Designing a minibinder against CheD

The target is a probable chemoreceptor glutamine deamidase, CheD, from Alphaproteobacteria.

Target sequence: MIPQTMATVPGAPQRVYLMPGTLFCSAEPTVVTTVLGSCVSVCLWHPVRRVAGINHFLLPTGERSLRYGDIAIPALVDEMLRLGCHIGGIEAKVFGGAAVLRGERSAQDVGSKNIKIAVGELARNGIPVVAQRTGGHSGLSLRFLTATGDVLVRSVA

Starting binder sequence: MRVAFYGWDSNDPSWLIEMFDEILFQNFSREQRIEILEHLLGFFKDYVKNERLIRIVERMLERLR

Computed backbone of the complex, before any changes:
């Protein structure tokens, strides 16, 4: 048992590494870490309810799994709703979707397509994208501070 | 959104050490750790391009496989 999850402990929130092709959604303060090349993460935050969610999807469309953005984004929204959020109170931040510099056109197309799916699915749900760091040629390292909705981003070279 | 200096520096490996600790000490199965490390290996090869980090992850994978 980890006593810190049973009581408020200053300066020591839960830490989670987010696997590719999964999601995380919680009302508990958490620092969520992932890295993104051509993959995309959508970070959802409900400031009033203090509920946060994040996914990491690899491809825009395909099968019914969280590896695909057209499944992963509605699933993430559904998790926020299950935890008591109203869509009108949710805001989104979108990260990733970089091109691969090795000249592989399909890999660059994937990053751009992942960004397009993320923005499109969020728009379909009426969820505003309030910050975005997408595209380009650099991978990203990110940490989602779910207590505040802040995302710390570093471009890796 | 803000960009913060958060430990990812070849001369200050603290962010990297914290990330590996998160992966190793979270309740992942062996198979999940392999999947994560394979993804991380691709990330280092394609975007970071750091031979030392690549070798570290390769050795971690060898010990798990």
């Amino acid at each position: 048992m980890i006593p810190q999850t049973m009581a408020t402990v200053p300066g020591a929130p839960q830490r989670v590494y987010l696997m590719p092709g999964t999601l995380f959604c919680s009302a508990e303060p958490t620092v969520v870490t992932t890295v993104l090349g051509s993959c995309v993460s959508v970070c959802l935050w409900h400031p009033v309810r203090r509920v946060a969610g994040i996914n990491h999807f690899l491809l825009p469309t395909g099968e019914r799994s969280l590896r695909y953005g057209d499944i992963a984004i509605p699933a993430l929204v559904d998790e926020m709703l299950r935890l008591g959020c109203h869509i009108g109170g949710i805001e989104a931040k979108v990260f990733g979707g970089a091109a691969v510099l090795r000249g592989e056109r399909s890999a660059q197309d994937v990053g751009s397509k992942n960004i397009k799916i993320a923005v499109g699915e969020l728009a379909r749900n009426g969820i505003p994208v309030v910050a975005q760091r997408t595209g380009g040629h650099s991978g990203l390292s990110l940490r989602f501070l779910t207590a505040t909705g802040d995302v710390l981003v570093r471009s890796v070279a | 959104m803000r960009v913060a200096f958060y430990g990812w520096d070849s001369n200050d490996p603290s962010w990297l050490i914290e990330m590996f600790d998160e992966i190793l000490f979270q309740n992942f199965s062996r198979e999940q750790r392999i999947e994560i490390l394979e993804h991380l290996l691709g990330f280092f090869k394609d975007y970071v391009k750091n031979e030392r980090l690549i070798r570290i992850v390769e050795r971690m994978l060898e010990r798990l496989r």

The site is largely a face of beta strands and their adjoining loops. The binder starts with its first helix near target R15, Y17 and R143. Its second helix runs from target Y17 and M19, past V35 and L36, to the loops around G37, V100 and G139.

All structures and outcomes here are computed, and none comes from a laboratory measurement. Each mutant is built on and compared with the template, meaning the best design so far. Changes always refer to binder residues.

1. M1S+R2K alters the binder's N-terminus, where M1 has no steady contact and R2 only grazes target V151. The pair is predicted to be beneficial and becomes the template. S1 hydrogen-bonds to target E91 and K93, while K2 forms backbone-mediated hydrogen bonds with K93, D150 and V151. The binder's first strand seems to settle against the target's sheet, though neither change can be credited alone.

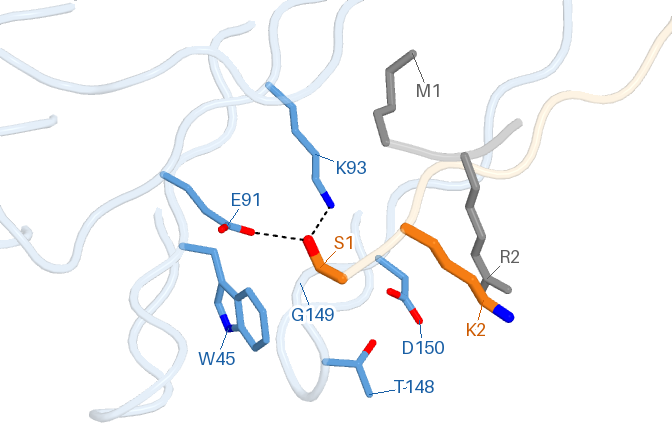
M1S+R2K near target E91, K93 and D150, with old side chains gray, new ones orange and target residues blue. The close-ups each come from a single predicted structure, whose polar contacts are dashed; some don't hold up in repeat predictions, and the text doesn't count them.

2. Q26M+F28H changes the loop between the helices. Q26 touches target V16 and hydrogen-bonds to the Y17 backbone, and F28 rests on Y17 and M19. The mutant comes out behind in the prediction. M26 lies against target R15, and H28 hardly reaches Y17. Methionine cannot replace the amide's hydrogen bond and histidine is less hydrophobic than phenylalanine, so either could be responsible.

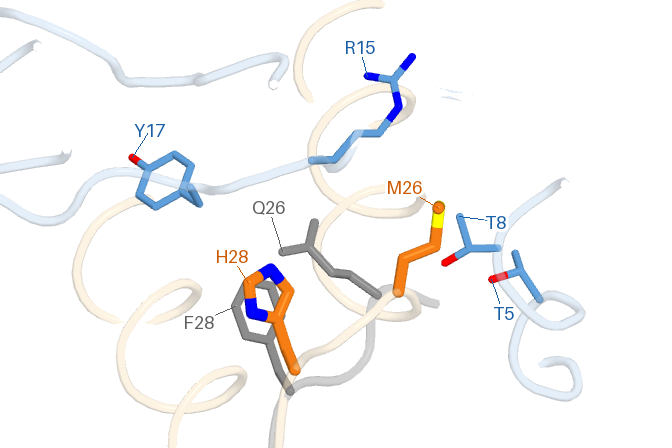
Q26M+F28H near target R15 and Y17, with the old binder overlaid on the new pose.

3. W15Y replaces a first-helix tryptophan that hydrogen-bonds to target S141 and spreads over L142, R143, L152 and R154. The result is a poorer predicted binder. Y15 hydrogen-bonds to S141 and R143 but no longer packs against L142, R143 or L152. The broader indole ring probably covers this patch better.

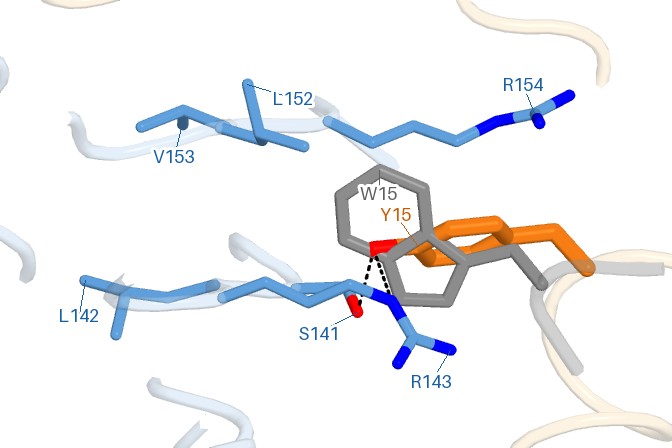
W15Y beside target S141, L142, R143, L152 and R154.

4. I36W enlarges a second-helix residue lying against target Y17 and M19. It is predicted to bind far worse. W36 touches the same residues, but binder W15 loses its hydrogen bond to target S141 and its packing on L142 and R143. The extra bulk may shift the binder's seating.

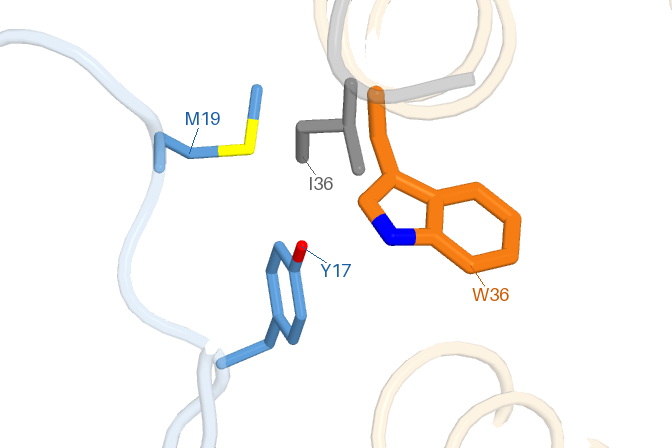
I36W against target Y17 and M19.

5. K2H+Y47V changes two distant sites. K2 bonds through its backbone to the target's sheet, while Y47, in the second helix, packs among target G37, A98, A99, V100 and G139 and hydrogen-bonds to the S38 backbone. The combination is predicted to be deleterious. H2 preserves the lysine's contacts, whereas V47 reaches only G37 and V100. Losing tyrosine's reach and hydroxyl is the likelier cause, although it is not tested separately.

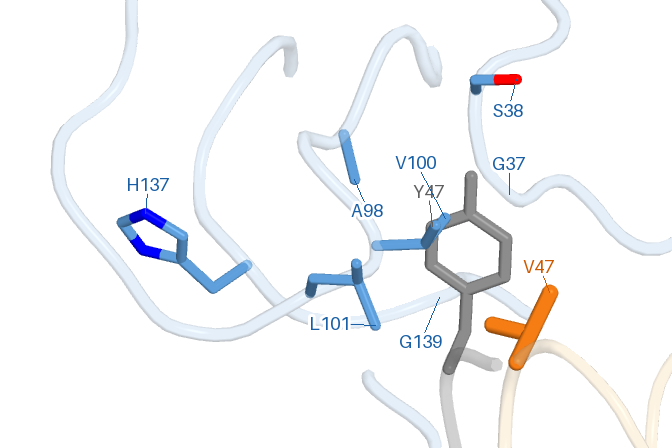
Y47V near target G37, S38, A98, V100 and G139.

6. In Y6Q+Q32H, the strand residue Y6 starts out on target L152 and R154, pairing its backbone with V153 and S155. Q32, in the second helix, touches target M19. This mutant falls far behind in the prediction. H32 still meets M19, but Q6 loses L152 and the S155 pairing despite gaining a hydrogen bond to R154. The aromatic ring may help hold the strand down, though Q32H could share the blame.

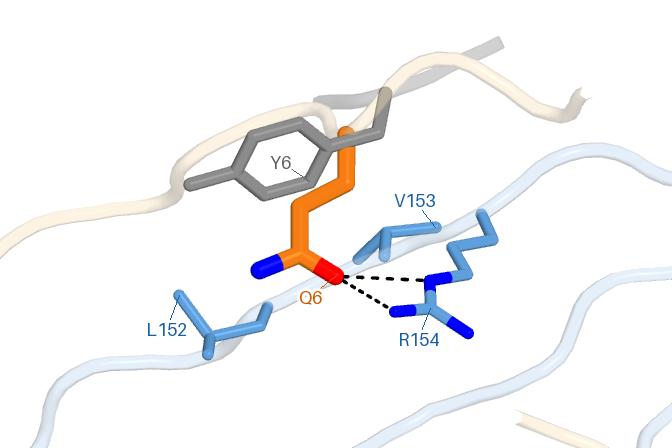
Y6Q beside target L152, V153 and R154.

7. I36V trims a carbon from the side chain facing target Y17 and M19. The change is predicted to be helpful and is carried forward. V36 keeps both partners; elsewhere binder F5 gains target S155, while some contacts disappear, including the salt bridge from binder E18 to target R15. The contacts alone do not explain the gain, but together with I36W it suggests that space here is tight.

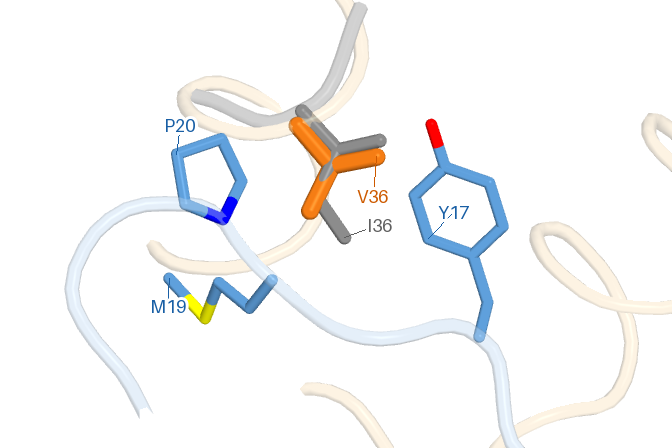
I36V beside target Y17, M19 and P20.

8. I23W puts a large ring on the first helix, where isoleucine packs against target Y17. The mutant is a much poorer predicted binder. The prediction cannot place it reliably on the target, so its contacts are unknown. Crowding around Y17 is a plausible cause.

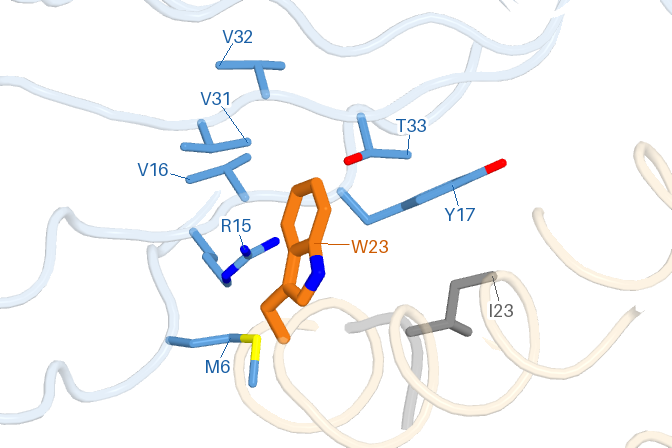
I23W laid onto the template's pose, near target R15, V16, Y17 and T33.

9. E22N alters a first-helix glutamate that forms salt bridges with target R15 and R143 and a hydrogen bond with T33. It is predicted to bind worse. N22 retains the T33 bond and touches R15 and Y17, but a neutral amide cannot form salt bridges. The neighboring arginines apparently favor a negative charge.

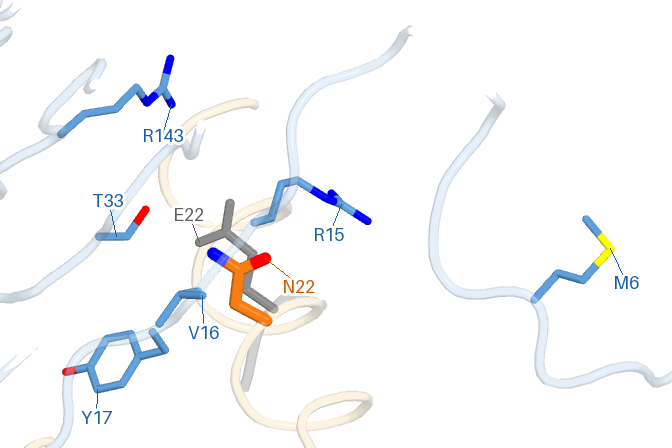
E22N among target R15, Y17, T33 and R143.

10. F43L changes a second-helix ring that covers target V35, L36, G139, L140 and V156. The prediction puts it behind the template. L43 reaches only V35, L36 and G37, and binder Y6 and W8 lose their backbone pairing with target S155. Leucine is probably too small to span this hydrophobic surface.

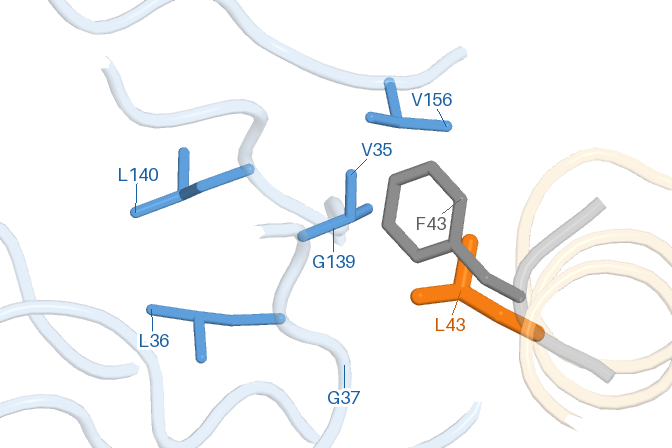
F43L near target V35, L36, G139, L140 and V156.

11. Q26G+Y47P replaces Q26, which hydrogen-bonds to the backbone of target Y17, and Y47, which does the same with S38. The pair is predicted to be strongly deleterious. No reliable bound arrangement emerges. Both side-chain hydrogen bonds become impossible, glycine adds flexibility and proline can distort a helix, so the causes cannot be separated.

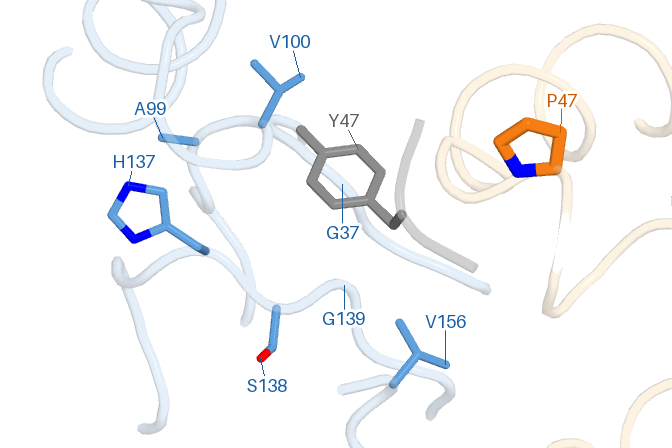
Y47P laid onto the template's pose, near target G37, S38, V100 and G139.

12. F28Y adds a hydroxyl to the loop phenylalanine, which in this template packs on target M19. It is predicted to be very harmful. Y28 hydrogen-bonds to the backbone of target Y17, while binder Q26 loses its own bond to that backbone and both Y28 and Q32 lack contact with M19. The hydroxyl seems to displace an existing partner at the expense of packing.

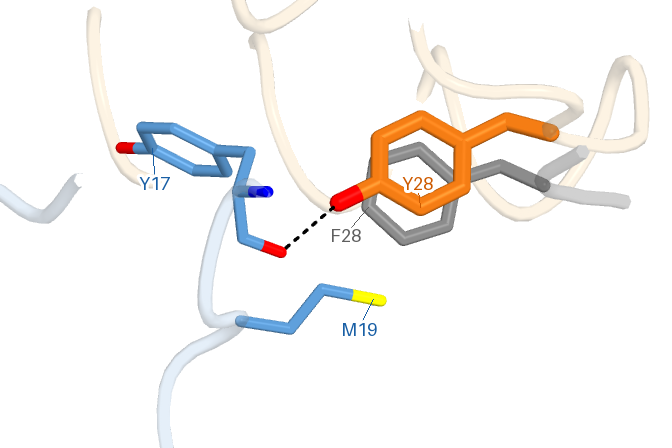
F28Y beside target Y17 and M19.

13. Y47L+K49L changes the end of the second helix and the following loop. Y47 sits among target G37, S38, A99, V100 and G139, and K49 touches L101. The mutant comes out far behind in the prediction. Both leucines merely brush the target, and the strand pairing with target S155 is lost. Hydrophobicity alone seems a poor substitute for tyrosine, though K49L may contribute too.

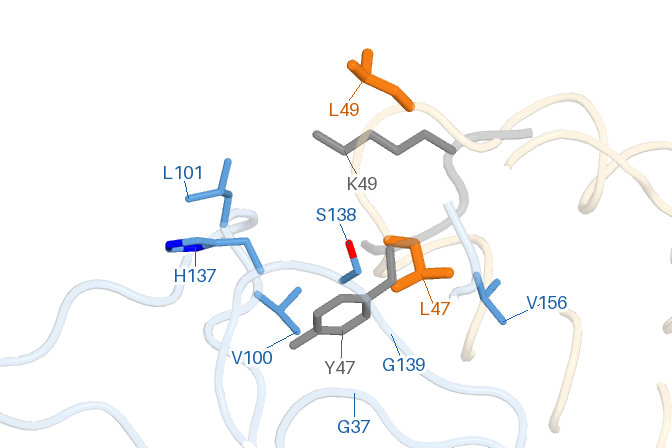
Y47L+K49L near target G37, S38, V100, L101 and G139.

14. D46Y replaces a second-helix aspartate that touches target V100. This gives a better predicted binder, which becomes the template. Y46 makes no lasting target contact, while the backbone of binder G7 gains a hydrogen bond to target R154. The benefit may be indirect, as the local contacts do not account for it.

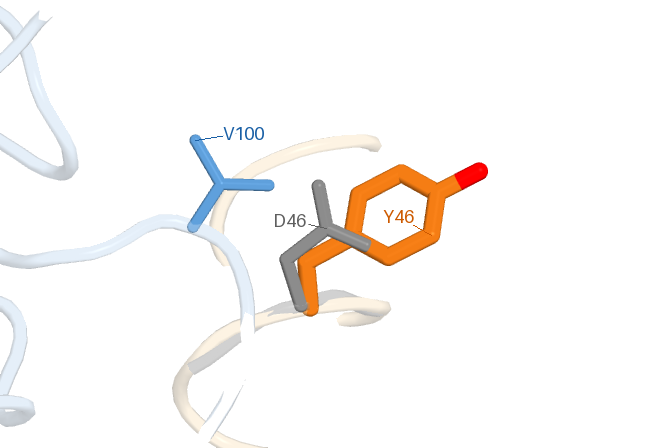
D46Y near target V100.

15. Y6D+V36I replaces the strand tyrosine on target L152 and R154 and restores isoleucine against Y17 and M19. The combination is predicted to be harmful. I36 keeps those partners, but D6 touches only L152 and loses the backbone pairing with V153 and S155. Weaker strand pairing is a likely cost, though the mutant also undoes a favorable change.

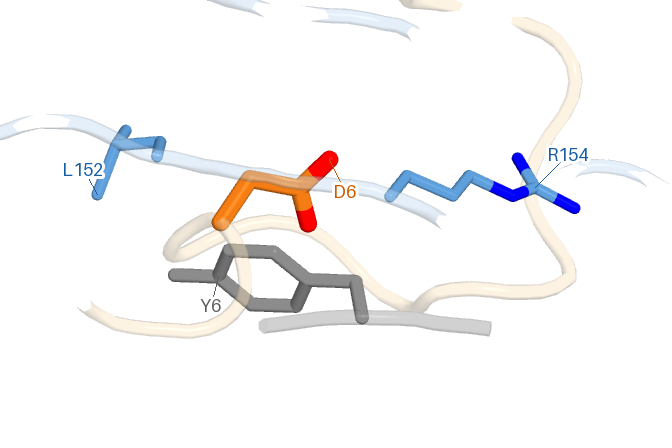
Y6D near target L152 and R154, with the old binder overlaid on the new pose.

16. A4K+S10W changes strand residue A4, whose backbone pairs with target V151 and V153, and loop residue S10, which has no steady contact. The mutant comes out ahead in the prediction and is kept. K4 preserves the pairing and adds packing on target L152, presumably through its long aliphatic stem. W10 finds no consistent partner, but its contribution cannot be excluded.

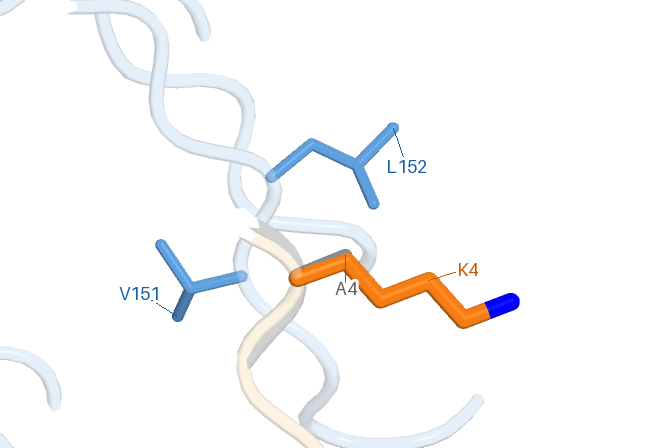
A4K beside target V151 and L152.

17. F28Y is tried on the newer template, where F28 touches both target Y17 and M19. It is predicted to bind worse. Once again Y28 bonds to the Y17 backbone and binder Q26 loses that bond. Seeing the same exchange in two backgrounds supports the idea that these side chains compete.

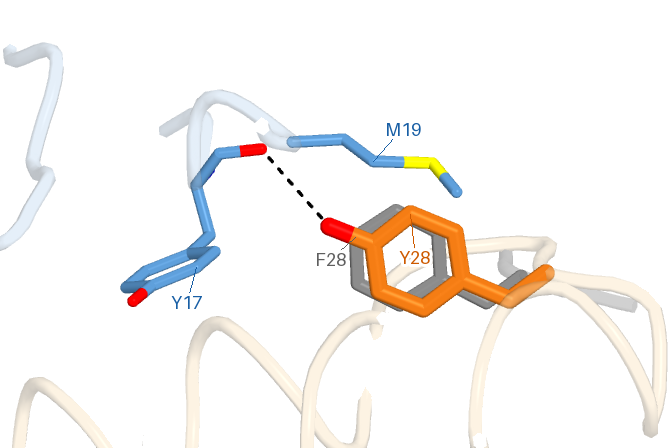
F28Y on the newer template, beside target Y17 and M19.

The overall best is mutant 16, which carries M1S+R2K+A4K+S10W+I36V+D46Y. It is predicted to bind far better than the starting design, with a confidently modelled interface.

Final binder sequence: SKVKFYGWDWNDPSWLIEMFDEILFQNFSREQRIEVLEHLLGFFKYYVKNERLIRIVERMLERLR

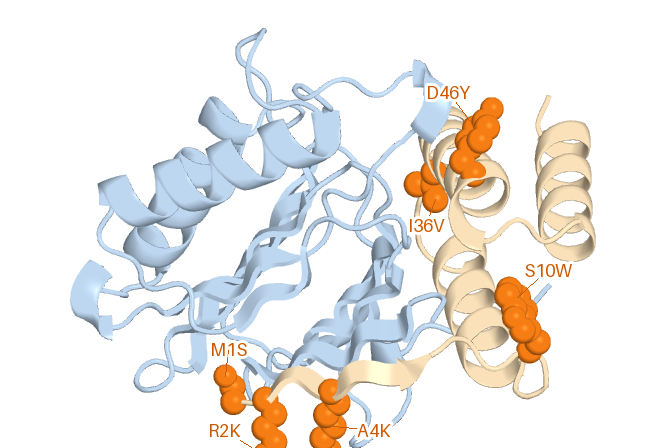
The final complex, with the target pale blue, the binder pale orange and side chains that differ from the start shown as orange spheres.

The predictions favor a binder whose N-terminal strand pairs with target V151, V153 and S155. S1, K2, K4 and Y6 suit that strand, although each is tested only alongside another change. On the first helix, they favor a broad tryptophan at 15 over target S141 and L152, and an acidic residue at 22 near R15. Around target Y17 and M19, they favor compact hydrophobic residues, I23 and V36, with F28 providing packing and Q26 apparently supplying the hydrogen bond to the target backbone.

On the second helix, the predictions favor F43 across target V35 and L36. They also appear to favor Y47 reaching the S38 backbone, on evidence from paired changes, and they prefer tyrosine to aspartate at 46 for unclear reasons. They argue against tryptophan at 23 or 36, a hydroxyl on the ring at 28, loss of the charge at 22, and smaller replacements for the aromatic residues at 6, 15, 43 and 47.